The target was a Mov34/MPN/PAD-1 family protein from Bradyrhizobium.

Target sequence: MPSLPSTMIFRAELRLVAIDASVIGKIERYTRAPENMTEAGGILVGCYRGPHVEITECSEPLRRDRRSRLRFDRDDPGHQDLAKRRWKESGRVLTFVGEWHTHPESLPSPSSIDLNTWREVSRKNAAGSTVFLIRGYHAWWAGLASGRTLTRLSVIEPDAD

Starting minibinder sequence: DSEILEVLEEMLEEMIDAIERGDVESFAGAAESYRRRLKELGMSPENLDYVFALPAFNDREAGRWLKYLLRYIRQLRRRLR

Predicted structure:
């Protein structure tokens, strides 16, 4: 059996992005789907803790989304509906904090299409900074956007103690 | 800088301990004292703001986030000599 996923923490300087184990596990399963070579994706839901971001849930591909080998378009209104529902249920604490998708490659990096899309997504997110995740076969790429700046995040290795 | 990281680790341990005891006065006192000390050691204004922007009085949430930061600081210290 594969190891159970654990919380991952990404950082740039002293800004932290913590991603719950359940989110990590959900996303990683999409890079192991043998019958589907198309990209998967969704939104990230969580909260802001000062300059930090906590991610506690993600949406998954929905029927109206467009999926191909090199692209995932988040077209289904269910993604936005999830964020709105969590925001209401949590007393306005949980909200949209970013988006994720997969790449069919070992070491993912954003494409020019990703970067263009992310600029628009970040511009529309008035709540705070926006987290962007890409999962490849063997690694994550993570970024944090604020205003017009996108900063590459680095993973913090699990504490051995 | 290793001195700044040492002070951050000490601060985080003290603040986490205060939260676990429910001692809001000790938590606030430590945050104020260490902010001044870190500024004197040359920590940038941006980093000071990030460290001390946490919500002051939600014990459960603040404690969890301080523990995440402590894990990161300990990792950085293990990489320096």

All structures and effects on binding were estimated computationally, and none was measured.

The first trial, R64K/Y72Q, was disfavored by the calculation. Both positions lay in binder helix 4, where R64 had formed a salt bridge with target E54, and Y72 had hydrogen-bonded to target R11 and the E13 backbone while lying against L14, L16 and I156. The variant could not be placed reliably, but since lysine kept the charge, the lost ring was a plausible cause.

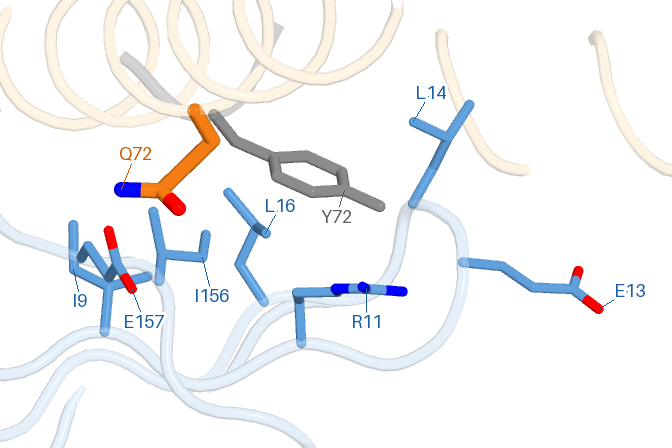
Y72Q is overlaid on the parent pose near target R11, L14, L16 and I156, with the old side chain gray, the new one orange and target residues blue. Throughout, dashed lines are the polar contacts of just the one model drawn; a bond that most other predictions lack is treated as absent in the text.

With R64D/L69Y/Y72R/Q75M, the modelled interface deteriorated, and no dependable complex emerged. Aspartate would face the like charge of target E54, and arginine that of target R11. The edits also replaced binder L69, which had touched target L16, and Q75, which had hydrogen-bonded to the target's E157 backbone.

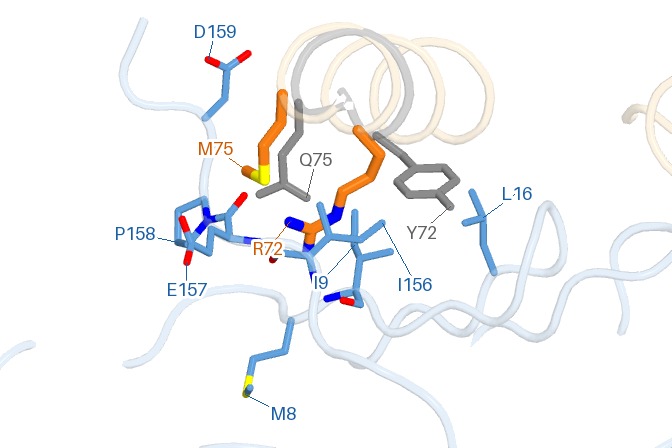
Y72R and Q75M are overlaid on the parent pose near target L16, I156 and E157.

R64I/I73P was predicted to be damaging, and its binding mode was uncertain. Isoleucine could not maintain the salt bridge to target E54. Binder I73 had made no persistent contact, but proline lacks a backbone amide hydrogen and may have distorted helix 4 beside Y72.

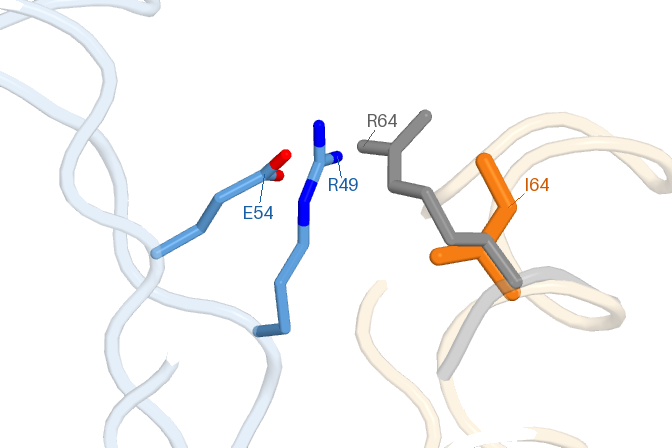
R64I is overlaid on the parent pose beside target R49 and E54.

The calculation also disfavored N47Q/R64Y, again without a reliable placement. N47, in binder helix 3, had rested against target L14, and glutamine lengthened it by one carbon. Tyrosine at 64 removed a like charge near target R49, but at the cost of the pairing with E54.

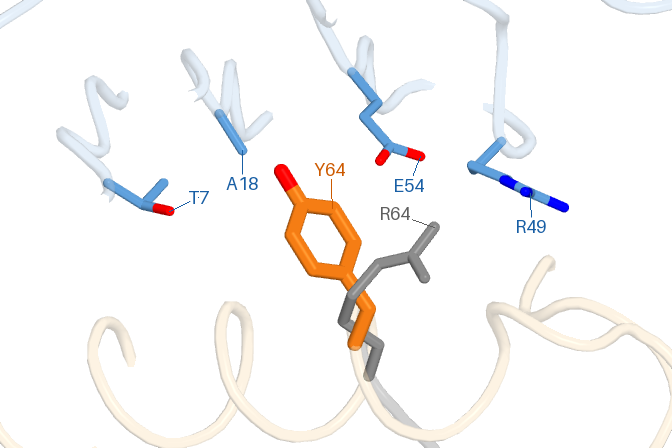
R64Y is shown with target T7, A18, R49 and E54.

R64N/Y72K was predicted to weaken binding. The complex was unresolved, but the edits gave up the charge that paired with target E54 and put a flexible cation where a ring had covered target L14, L16 and I156. Repeated losses with R64 edits suggested that this arginine mattered, although it was never changed alone.

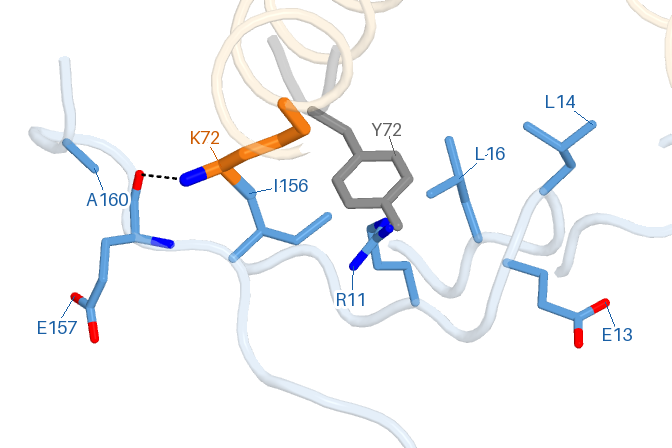
Y72K is shown among target R11, E13, L14, L16 and I156.

N47L/Q75I was predicted to be tolerated, with no clear change. Binder L47 did not maintain the contact with target L14, and I75 kept target I156 but lost the hydrogen bond to the E157 backbone. Among other adjustments, binder A53 reached target R49 and binder R71 bonded to the target's T7 backbone, perhaps offsetting the losses. The parent sequence remained the starting design.

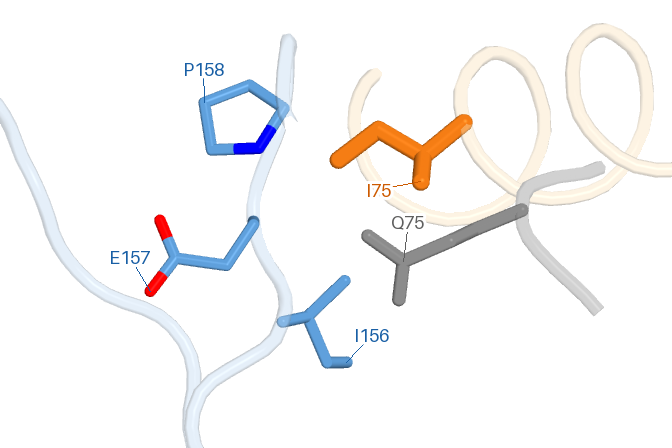
Q75I is shown beside target I156, E157 and P158.

Y72W/R78S likewise left the modelled interface about as good as before, and was not adopted. Tryptophan still covered target L14, L16 and I156, without the tyrosine's hydrogen bonds. Serine gave up the salt bridges from binder R78 to target D159 and D161. Hydrophobic coverage therefore seemed more important here than these polar interactions.

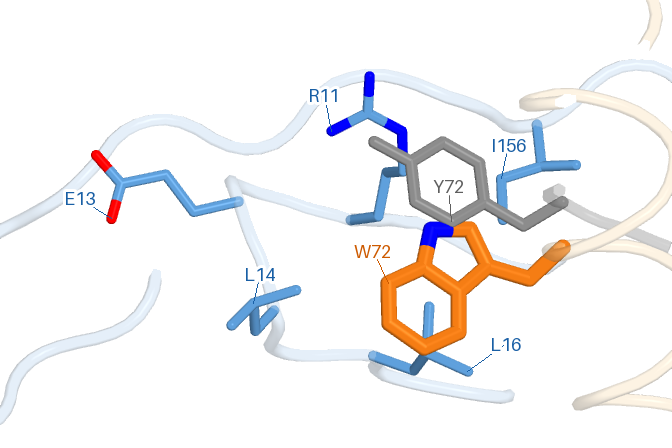
Y72W is shown with target R11, E13, L14, L16 and I156.

The modelled interface deteriorated with L69E/R71H, which yielded no trustworthy arrangement. Glutamate introduced a charge where leucine had met target L16, and burying it would probably be costly. Histidine shortened a binder side chain that had reached target I9 and D159.

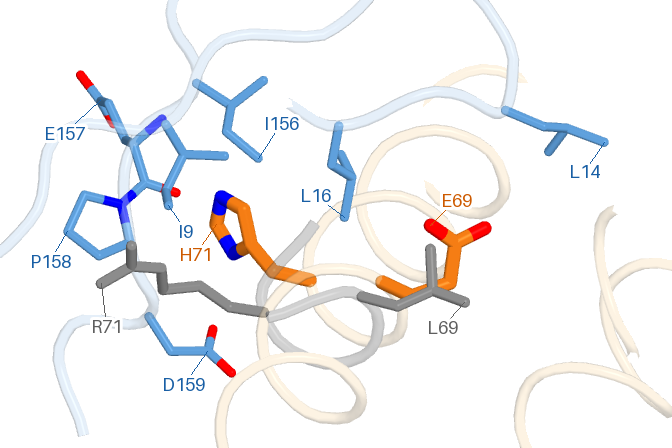
R71H and L69E are shown near target I9, L14, L16 and D159.

Y50R/Y72Q was disfavored, and the variant's position was uncertain. Y50, in binder helix 3, had lain across target L14, R15 and P51, so arginine there might have been repelled by R15. Glutamine at 72 again withdrew a ring from the hydrophobic patch around target L16.

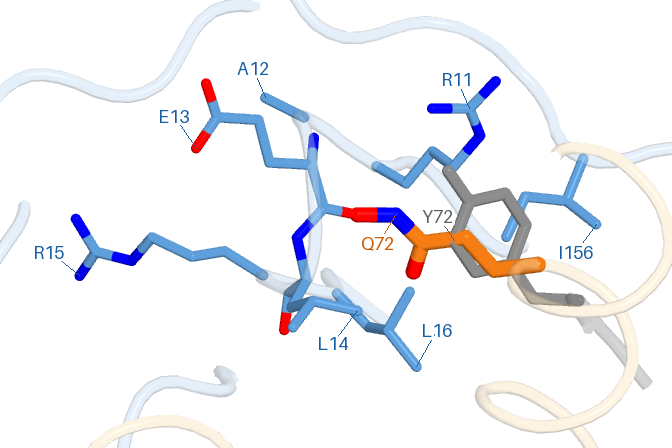
Y72Q is shown near target R11, L14, L16 and I156.

For A53D/Q75I, the calculation predicted weaker binding and gave no dependable complex. Because Q75I had been tolerated alongside N47L, suspicion fell mainly on A53D. Binder A53 had sat against target P51, whose nonpolar ring offers nothing to compensate a carboxylate.

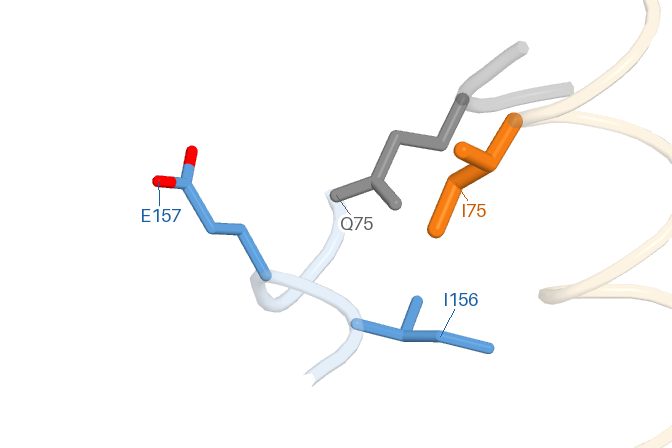
Q75I is shown next to target I156 and E157.

A53M/L54K/W65N/R78H was predicted to be damaging. Binder W65 had spanned target L16, A18, R49, H52, V53 and E54, a surface that a small, polar asparagine could hardly cover. With no reliable placement, that loss could not be separated from the added bulk near target P51, the new charge near H52 or the replacement of binder R78.

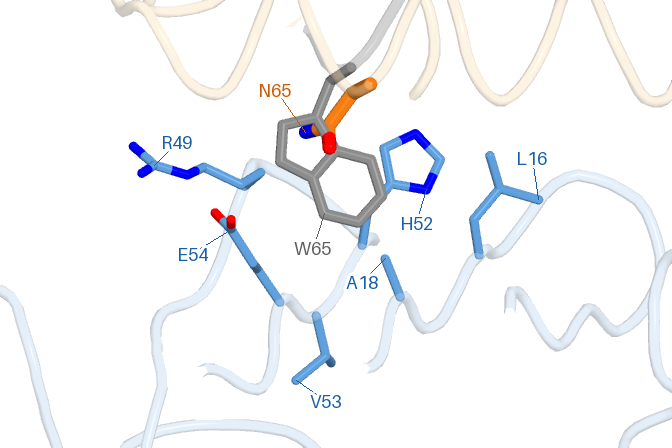
W65N is overlaid on the parent pose with target L16, A18, R49, H52, V53 and E54.

The calculation disfavored Y72R/R78Q, leaving the binding mode unresolved. Since binder R78 had seemed dispensable in Y72W/R78S, the likelier cause was arginine at 72, which replaced an aromatic surface with a positive charge beside target R11.

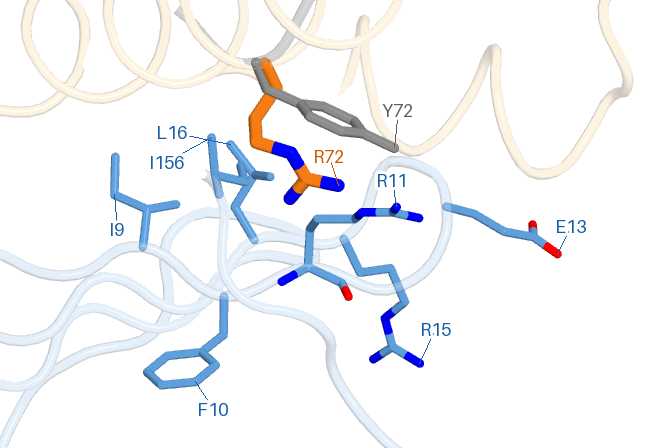
Y72R is overlaid on the parent pose near target R11, E13, L16 and I156.

With Y50Q/W65F, the modelled interface improved greatly. Binder Q50 kept the tyrosine's contacts and added hydrogen bonds to the backbone of target L14 and R15, while its own backbone bonded to target H52. A glutamine amide can both donate and accept hydrogen bonds, which suits exposed backbone. The smaller F65 retained target L16, A18, H52 and E54 but released R49 and V53. Binder L54 and P55 settled against target H52 and R49, respectively, while R71, Y72 and Q75 shed some contacts. Neither edit was tested alone, and both entered the new parent sequence.

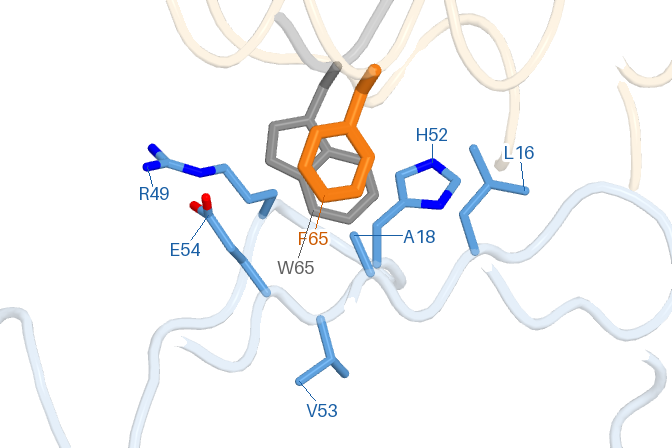
W65F is shown with target L16, A18, R49, H52, V53 and E54.

F27I/L69M was predicted to be advantageous. In the parent sequence, binder L69 had touched only target L14, whereas methionine reached both L14 and L16. Its flexible, nonpolar chain may have fitted where tyrosine and glutamate had been poorly suited. Binder F57 also gained target R49 as P55 lost it, and F65 regained target V53. Position 27, in binder helix 2, stayed clear of the target, although an indirect contribution was possible. Both edits were carried forward.

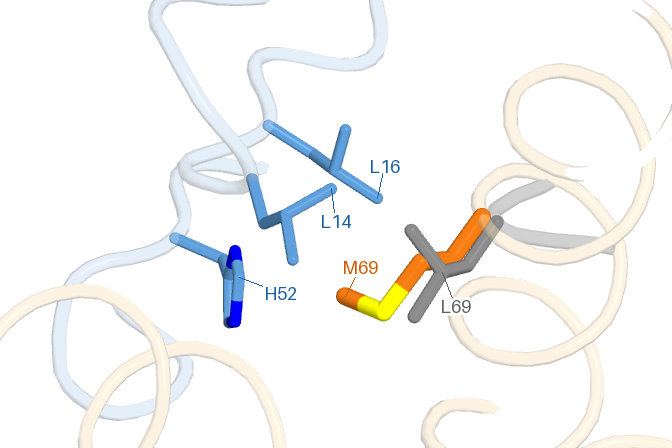
L69M is shown beside target L14, L16 and H52.

N47Q/G63Y was predicted to weaken binding. Binder Q47 traded the contact with target L14 for a hydrogen bond to target E13, and Y63 formed no lasting contact. A salt bridge between binder D59 and target R49 disappeared, as did the contact of F65 with V53. The new hydrogen bond apparently did not make up for these losses.

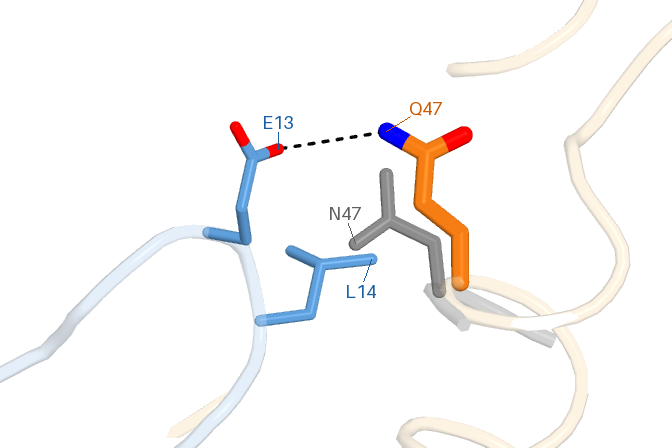
N47Q is shown beside target E13 and L14.

The calculation favored N47V/F57M/N58D/E61A. Valine kept the contact with target L14 using a nonpolar side chain. In the binder loop before helix 4, M57 touched target H52 as well as R49, and D58 formed a salt bridge with R49. That arginine lost its pairings with binder E61 and D59, but still lay against A61 and now met F65. The gain may have reflected a better fit around R49, though no single edit could be credited. All four joined the parent sequence.

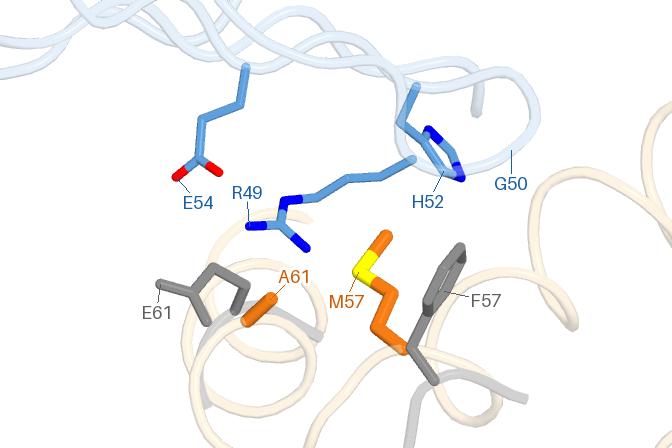
F57M and E61A are shown with target R49, G50, H52 and E54.

Q50E/A61I/F65G/R79K was predicted to be severely damaging, and the binder moved on the target. Glycine removed the ring that had covered target L16, A18, R49, H52 and E54. Glutamate, unable to donate side-chain hydrogen bonds, lost the backbone bonds of Q50 and touched only target R15. Binder I61 no longer met target R49, and position 79 remained out of contact. Binder V47, A53 and D58 also lost their partners, suggesting that the edits at 50 and 65 had unseated the wider interface.

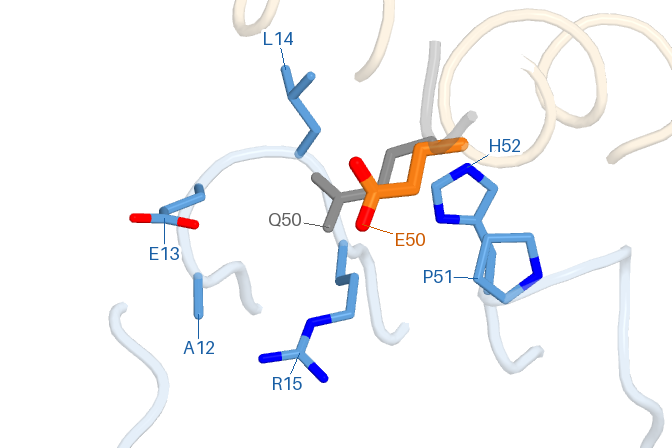
Q50E is shown near target L14, R15, P51 and H52.

The modelled interface deteriorated with V47S/Q50H/R71M/Y72F. Binder S47 only grazed target L14. H50 kept its neighbors and its backbone bond to target H52, but not the hydrogen bonds to the L14 and R15 backbone. M71 lost target I156, and F72 preserved the ring contacts without the hydroxyl that had bonded to target R11. Several modest losses probably added up, and the edits were discarded.

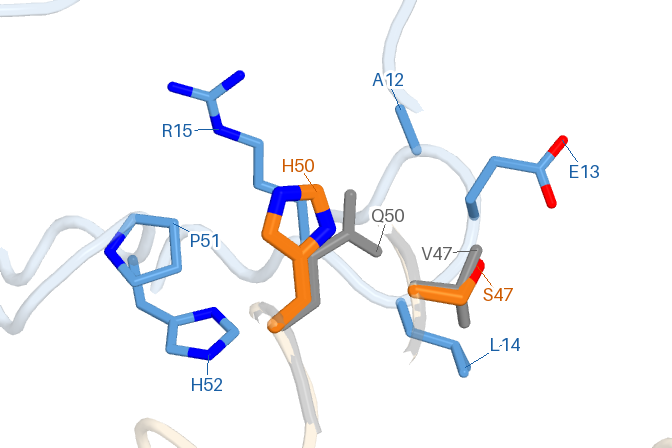
Q50H and V47S are shown near target E13, L14, R15, P51 and H52.

The best design overall carried F27I/N47V/Y50Q/F57M/N58D/E61A/W65F/L69M. Its interface was modelled with confidence, and it was predicted to bind far better than the starting design.

Final sequence: DSEILEVLEEMLEEMIDAIERGDVESIAGAAESYRRRLKELGMSPEVLDQVFALPAMDDRAAGRFLKYMLRYIRQLRRRLR

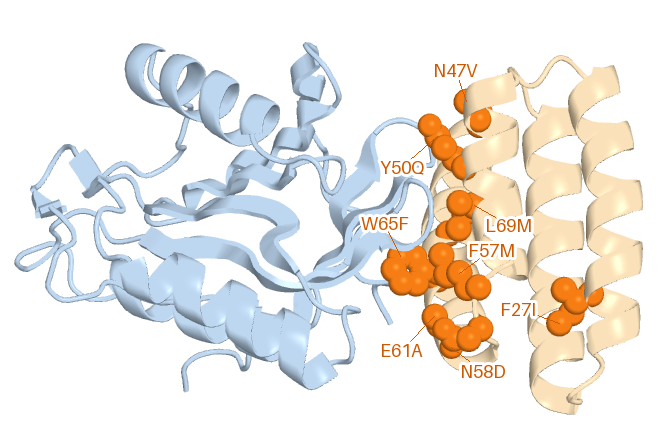
The whole final complex is shown with the target pale blue, the binder pale orange and the side chains that differ from the start as orange spheres.

Taken together, the predictions favored nonpolar coverage of the target's L14, L16, A18 and I156, supported by well-placed polar groups. The preferred binder had phenylalanine at 65, methionine at 69 and tyrosine at 72, where tryptophan had also been tolerated, with V47 and V51 against target L14 and the unedited Y68 against target I9 and A18. Glutamine at 50 supplied hydrogen bonds to the target backbone, and a small alanine at 53 met target P51. Around target R49, the calculation favored binder M57, D58 and A61 as a group, with R64 kept for its salt bridge to target E54. Binder positions 75 and 78 appeared more permissive. With the caveat that edits were always tested in combination, the predictions argued against removing the ring at 65 or 72, replacing R64, placing acidic side chains at 50, 53 or 69, and putting proline in helix 4.